Minibinder variants against a DSBA-like thioredoxin domain

The target is a DSBA-like thioredoxin domain-containing protein from sordariomyceta.

Target sequence: MAIIEIQVISDIICAWCYIAKRNLDAAISLYQKTYPGGKEDTFLITWTPYYLDYNPHPFSVEKHTLIDVRLPDTTPQQRTALTERMNRLGRGVGIQFNWGGKIGPHTRDAHRLIHLAQIRWAESKLDKDGEMQNTLVEGLFEAYHVLAQDVSERSVLRSIALRAGIDAAQVDRWLDSDEGASVVDQQAKESKEMTNAGVPLFIIQKKHRIDSASDPVDLMRVFIQVRKMQSS

Starting binder: GAERERRRQARRAVAFKAFLKFLENATQRELKEAFERVKAAKRATSSPELRDVYSFLMSLFSFAFAIAGFPFTDDDIREAKQ

Modelled complex:
Amino acid sequence: MAIIEIQVISDIICAWCYIAKRNLDAAISLYQKTYPGGKEDTFLITWTPYYLDYNPHPFSVEKHTLIDVRLPDTTPQQRTALTERMNRLGRGVGIQFNWGGKIGPHTRDAHRLIHLAQIRWAESKLDKDGEMQNTLVEGLFEAYHVLAQDVSERSVLRSIALRAGIDAAQVDRWLDSDEGASVVDQQAKESKEMTNAGVPLFIIQKKHRIDSASDPVDLMRVFIQVRKMQSS
Amino acid sequence: GAERERRRQARRAVAFKAFLKFLENATQRELKEAFERVKAAKRATSSPELRDVYSFLMSLFSFAFAIAGFPFTDDDIREAKQ
Repeated sequence: MAIIEIQVISDIICAWCYIAKRNLDAAISLYQKTYPGGKEDTFLITWTPYYLDYNPHPFSVEKHTLIDVRLPDTTPQQRTALTERMNRLGRGVGIQFNWGGKIGPHTRDAHRLIHLAQIRWAESKLDKDGEMQNTLVEGLFEAYHVLAQDVSERSVLRSIALRAGIDAAQVDRWLDSDEGASVVDQQAKESKEMTNAGVPLFIIQKKHRIDSASDPVDLMRVFIQVRKMQSS
Repeated sequence: GAERERRRQARRAVAFKAFLKFLENATQRELKEAFERVKAAKRATSSPELRDVYSFLMSLFSFAFAIAGFPFTDDDIREAKQ
């Protein structure tokens, strides 16, 4: 039995990060199904914030408003063509991307909820599959990228956290306070210093850096390498 | 005039098609590297026609980066508009 530690530096509004999350899930599943004794190994996943900060306003705006500033003089057909590569990649991992909806001023509160889930998971010691954290992260990505919801909105965040199994009282206390904000902000600051290429970034066993939304086989190769080093 | 604007839009249409072909298989790293090459080319040219094309391409990269999750700054957007 081994523990494989994975740090994922990401932001919720990043489409490649959602693809990376799906590829990570698939890589873990593939490893556990195919590597001898892999079902006995535990993946300890830490989701570390990165703030892309695409919306410069202190309030939520429609995404098309930011697009209009960046892409003047383009037709709707041209804008659709620019998203088709990402739509294709999404379909390959079961994501139907929706490029509509609003983008909030900040993703801090979404990352604060992930931090809460990670605290809960770390305290469990018996929950080796991290289902609450995994469900929360998936729900946040889906809300933004598929359901076109505003992940800066308290009601959206609350709904996602409750579905992930975090008790309502704790969710309300967390969202009605600034708990975890200083930790998340500091982590996001450090993340900007760690990567020039942006997100996603995987760091496995605090050593092996993978700076793209790598396919599951590439991730699994690193898991096997790390596992073999622990056995020797 | 009207003819000048038609020629400008024709040059942009060519650039857009080329960008789409590049975007079809470009990796995240290739996107970033190509953006930097276009930025350098814009800084180096004295042709108003080429500057317009490079500015348009930088805007297309800005959109692609926003979707792709690369950091893209207000400084980069501002330079694209110059």

All structures and outcomes here are computed predictions, not measurements.

Step 1. Before Ser59Glu and Phe63Tyr go on the order sheet, do these binder substitutions hurt binding? Result: No, they are predicted to be essentially neutral, and the starting design remains the running best. On binder helix 3, Tyr63 keeps the phenylalanine's contacts with target Ile67, Leu71, Leu82 and Thr83 and adds a hydrogen bond to the backbone of target Arg79. Glu59, however, puts a negative charge near target Asp73, so the effects may cancel.

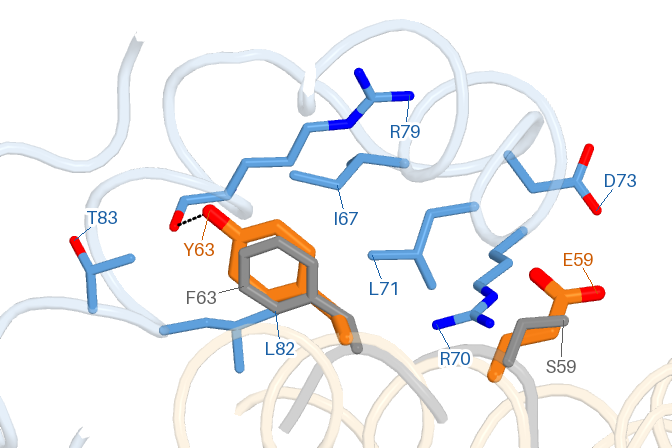
Phe63Tyr and Ser59Glu near target Asp73, Arg79 and Leu82, with old side chains gray, new ones orange and target residues blue. In every panel, a dashed line is a polar contact in that particular model; only those that persist from model to model count as bonds in the text.

Step 2. Judge the Phe63Leu and Ile67Arg variant: does binding drop? Result: Yes, predicted binding drops, and the pair is set aside. Binder position 63 loses target Thr83, while binder position 67 loses target Met86. The smaller leucine may fill its site less well, or arginine's charge may suit the largely nonpolar surroundings poorly.

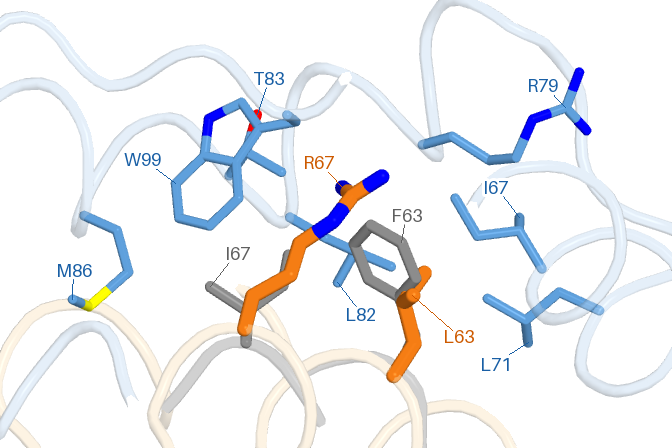
Ile67Arg and Phe63Leu beside target Leu82, Thr83, Met86 and Trp99.

Step 3. What is the binding outcome of Ser62Trp with Gly69Val? Result: Predicted binding is about unchanged, and neither is kept. On helix 3, Trp62 exchanges serine's hydrogen bond to target Arg70 for packing against target Leu66 and Arg70, perhaps an even trade. In the following binder loop, Val69 only grazes the target, as glycine does.

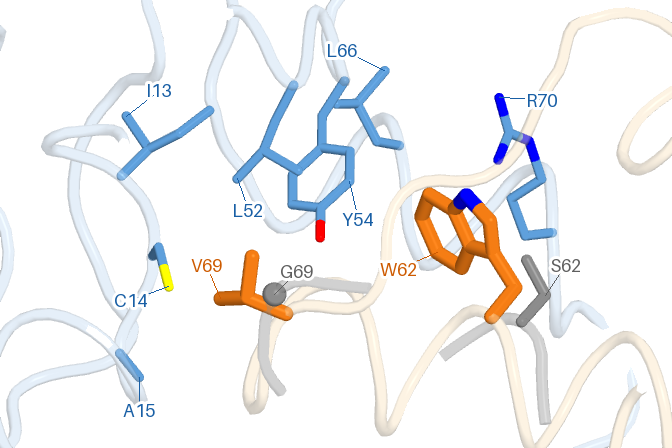
Gly69Val and Ser62Trp with target Tyr54, Leu66 and Arg70.

Step 4. Would one expect Arg8Lys with Ile67Tyr to bind less well than the running best? Result: No, comparable binding is expected, and the running best stands. Lys8 on helix 1 lacks arginine's salt bridge to target Asp73. Binder Tyr67 still meets target Thr83 and Trp99 but swaps target Met86 for target Ile67, suggesting room for an uncharged ring.

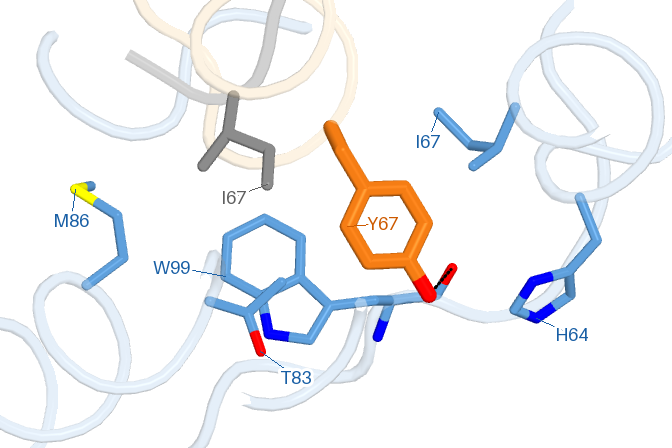
Binder Ile67Tyr among target Ile67, Thr83, Met86 and Trp99.

Step 5. Does Gln28Gly hurt binding to the target? Result: Yes, predicted binding suffers, so glutamine stays. Gln28 on binder helix 2 rests against target Trp16. Glycine removes that side chain and may loosen the helix, but the variant cannot be placed reliably on the target, leaving the explanation uncertain.

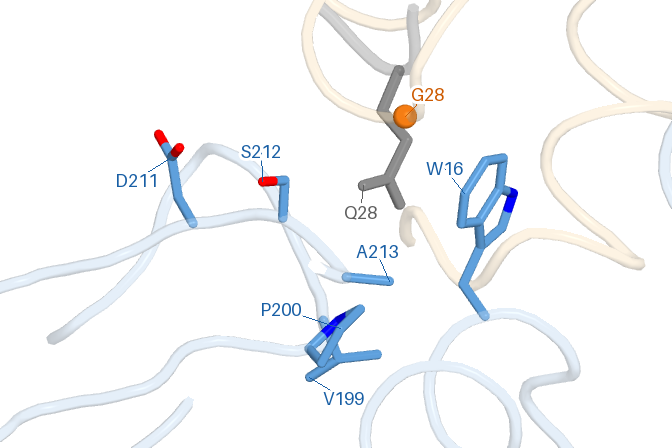
Gln28Gly near target Trp16, Val199 and Asp211.

Step 6. Judge Leu20His with Lys32Glu: does binding drop? Result: No, it holds steady in the prediction, and neither is adopted. Leu20 on helix 1 touches target Ala81 and Leu82; histidine keeps only Ala81, adding a hydrogen bond to its backbone. Glu32 on helix 2 loses lysine's hydrogen bond to the backbone of target Asn196, which therefore seems dispensable.

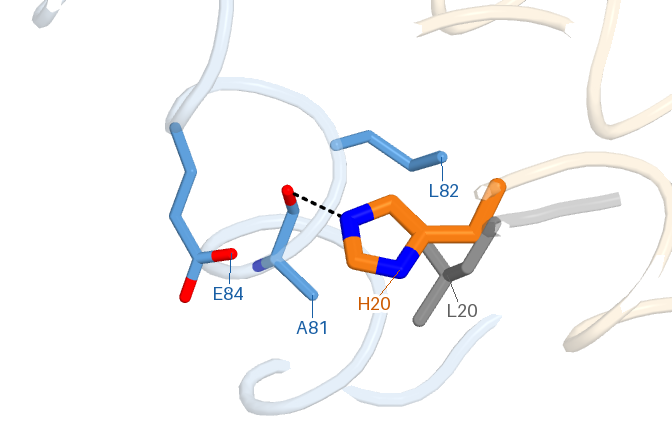
Leu20His beside target Ala81, Leu82 and Glu84.

Step 7. How does binding fare with Leu60Trp, Phe63Trp and Gly69His? Result: Predicted binding is severely impaired, and all three are discarded. In the running best, binder Leu60 and Phe63 both lie against target Leu71, and Gly69 skims the target surface. Enlarging all three may overcrowd the interface, but the variant has no trustworthy modelled arrangement to confirm this.

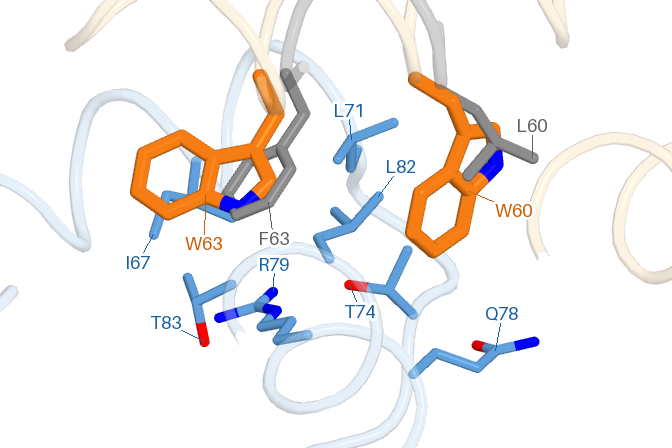
Phe63Trp and Leu60Trp with target Ile67, Leu71 and Leu82.

Step 8. Would one anticipate weaker binding from Phe70Ile than from the running best? Result: No, better binding is predicted, and this becomes the running best. Phe70 in the binder loop contacts target Ala197 and hydrogen-bonds through its backbone to target Tyr54, whereas isoleucine only brushes them. Binder Phe16 gains target Ala81, but other contacts disappear, including binder Arg29's salt bridge to target Asp211. The contacts do not explain the improvement.

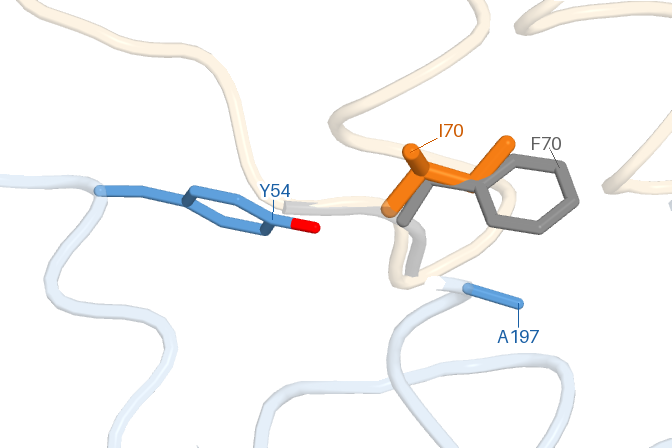
Phe70Ile beside target Tyr54 and Ala197.

Step 9. Do Asn25Thr, Ala64Val and Ala66Phe together hurt binding? Result: No, they are predicted to help, and all three join the running best. On helix 3, Ala66 meets only target Tyr54. Phe66 loses the backbone hydrogen bond there but spreads across target Tyr54, Lys63, Leu66, Ile67 and Arg70. Binder Thr25 and Val64 make only glancing contact. The ring's broader packing is a plausible contributor, although no variant tests it alone.

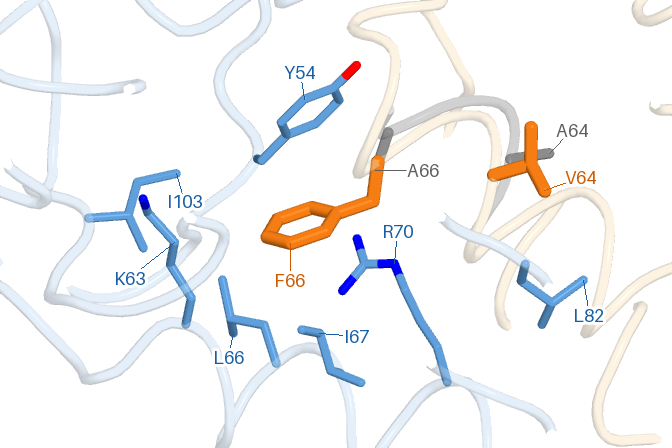
Ala66Phe and Ala64Val with target Tyr54, Lys63, Leu66, Ile67, Arg70 and Leu82.

Step 10. Judge the Gly69Trp variant: does binding drop? Result: Yes, modelled binding drops, so glycine stays. Where glycine hardly engages, tryptophan reaches target Ile13, Cys14, Leu52, Tyr54 and Ile103 and hydrogen-bonds to the Ile13 backbone. However, neighbouring binder Ala68 loses its backbone hydrogen bond with target Ala15, and binder Gln28 leaves target Trp16. The large ring may gain its contacts by displacing the surrounding binder.

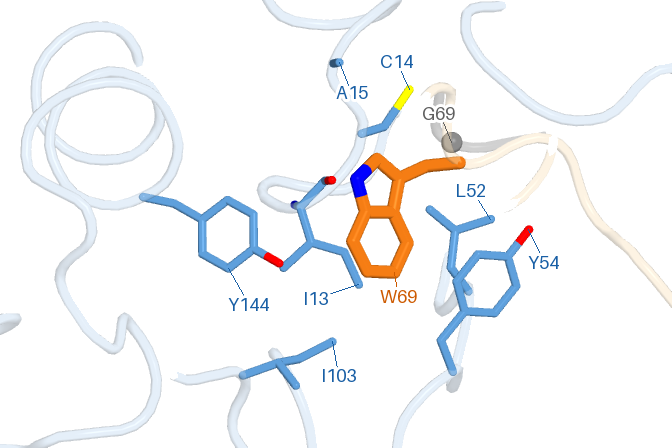
Gly69Trp among target Ile13, Cys14, Leu52, Tyr54 and Ile103.

Step 11. What is the binding outcome of Glu24Leu, Phe63Tyr and Phe65Asp? Result: Predicted binding is greatly impaired, and none is kept. Leu24 on helix 1 forfeits glutamate's salt bridge to target Arg88. Asp65 on helix 3 gains one to target Arg70, and Tyr63 retains the old packing, yet binder Ala68 loses its backbone bond with target Ala15. Since Tyr63 is tolerated in step 1, suspicion falls more on the other two; aspartate in place of phenylalanine may destabilise the helix.

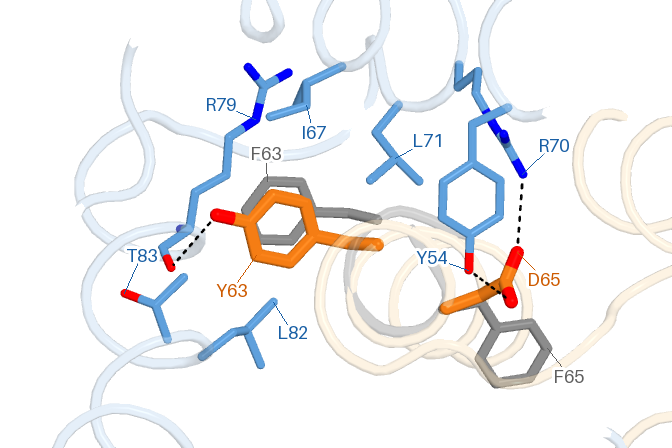
Phe63Tyr and Phe65Asp near target Tyr54, Arg70, Arg79 and Leu82.

Step 12. Would one expect Phe16Leu to bind less well than the running best? Result: Yes, weaker binding is expected, and phenylalanine remains. Phe16 on binder helix 1 spans target Gln78 and Leu82, while leucine reaches only Gln78. Binder Arg29 also loses its salt bridge to target Asp211. The ring's reach probably helps cover this face of the target helix.

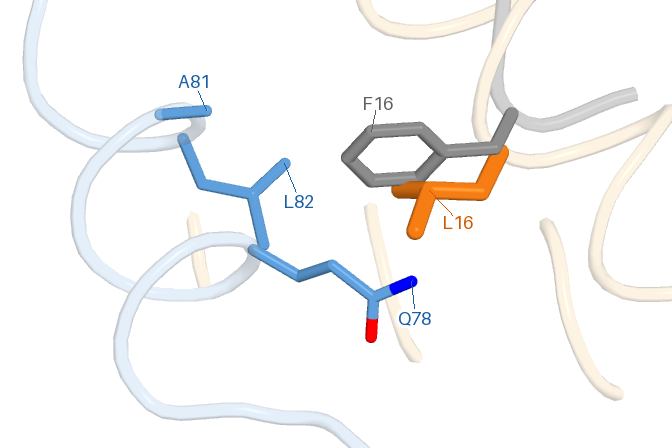
Phe16Leu beside target Gln78, Ala81 and Leu82.

Step 13. Before Leu23Trp and Ser62Leu are ordered, do they hurt binding? Result: No, they are predicted to help greatly, and both enter the running best. On helix 1, Leu23 leans on target Leu82. Trp23 also covers target Trp16, Arg85 and Met86 and hydrogen-bonds to the Leu82 backbone. Leu62 trades serine's hydrogen bond to target Arg70 for contact with target Pro72. Tryptophan's broad ring and NH donor seem well matched to its site, but the gain belongs to the pair.

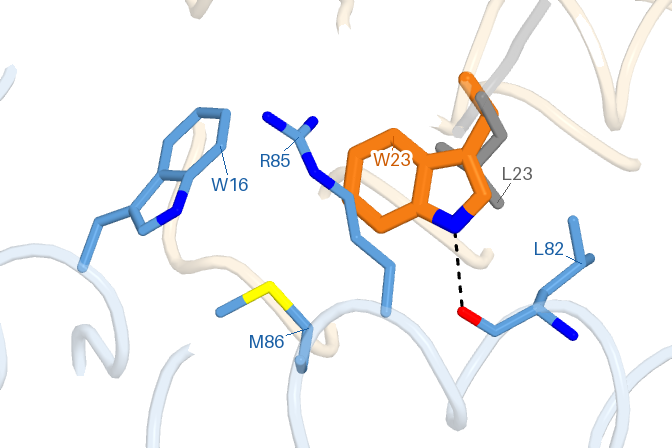
Leu23Trp among target Trp16, Leu82, Arg85 and Met86.

Step 14. Judge the Ala68Val variant: does binding drop? Result: No, computed binding holds steady, and alanine stays. At the end of binder helix 3, either residue forms backbone hydrogen bonds with target Ala15 and Trp16 and nestles against target Trp16 and Met86. Valine's extra bulk apparently adds little.

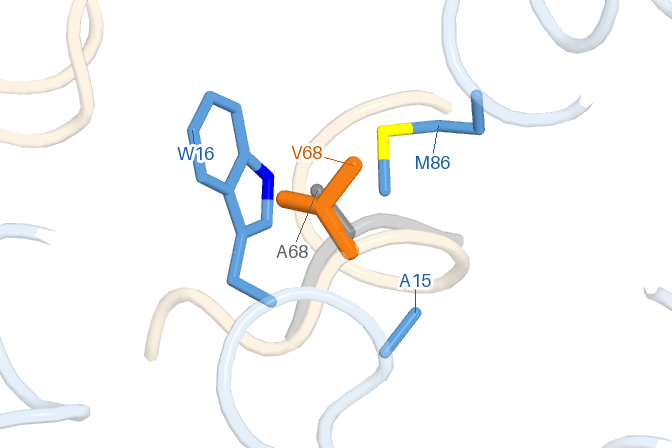
Ala68Val beside target Ala15, Trp16 and Met86.

Step 15. How does binding fare with Glu24Ala and Pro71Asp? Result: It is essentially unchanged in the prediction, so the running best stands. Binder Ala24 loses the salt bridge to target Arg88. In the binder loop, Asp71 keeps proline's contacts with target Tyr50 and Leu52, loses target Gly198, and adds a hydrogen bond to Tyr50 and a salt bridge to target Lys192. Gains and losses may balance, or these bridges may matter little.

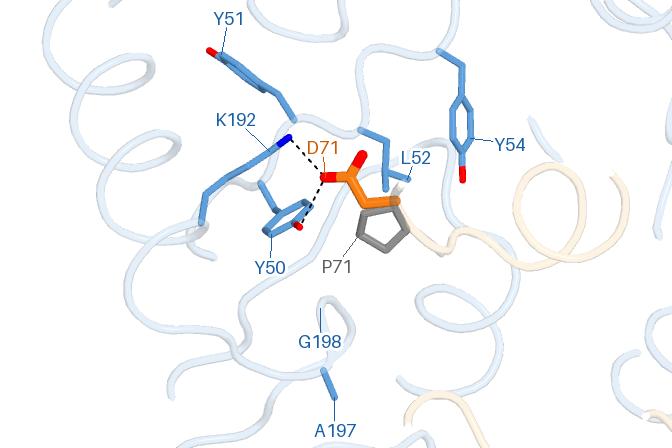
Pro71Asp with target Tyr50, Leu52, Lys192 and Gly198.

The best design overall carries Leu23Trp, Asn25Thr, Ser62Leu, Ala64Val, Ala66Phe and Phe70Ile, and is predicted to bind far better than the start, with a confidently modelled interface.

Final binder: GAERERRRQARRAVAFKAFLKFWETATQRELKEAFERVKAAKRATSSPELRDVYSFLMSLFLFVFFIAGIPFTDDDIREAKQ

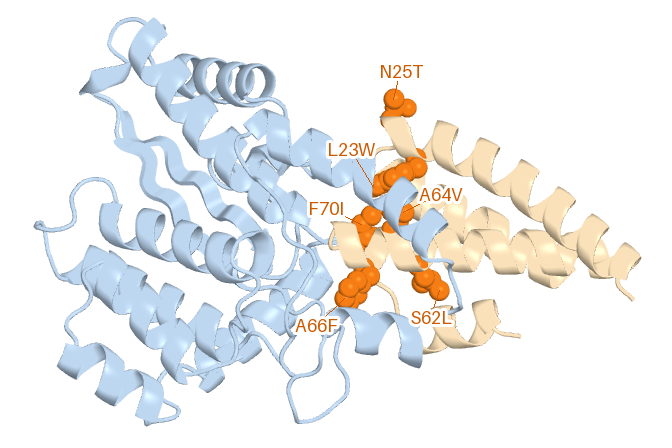
The final complex, with the target pale blue, the binder pale orange and side chains that differ from the start as orange spheres.

What does this target want from a binder? The predictions favor broad nonpolar coverage of its helices. On binder helix 1, that means aromatic rings at 16 and 23 around target Leu82, with Trp23 extending to target Trp16 and Met86. On helix 3, it means Leu62 against target Pro72, phenylalanine at 63 (tyrosine appears tolerable), Phe66 beside target Tyr54 and Leu66, and an uncharged, hydrophobic residue at 67 near target Trp99. Support for binder Trp23, Leu62 and Phe66 comes only from combined substitutions. Single substitutions favor phenylalanine over leucine at 16, glutamine over glycine at 28 and isoleucine over phenylalanine at 70, while alanine or valine at 68 preserves the backbone bonds to target Ala15 and Trp16.

The predictions disfavor tryptophan at binder position 69, simultaneous enlargement of 60, 63 and 69, and the combinations that put a charge at 65 or 67. Individual salt bridges seem more negotiable, and added contacts alone do not ensure better predicted binding.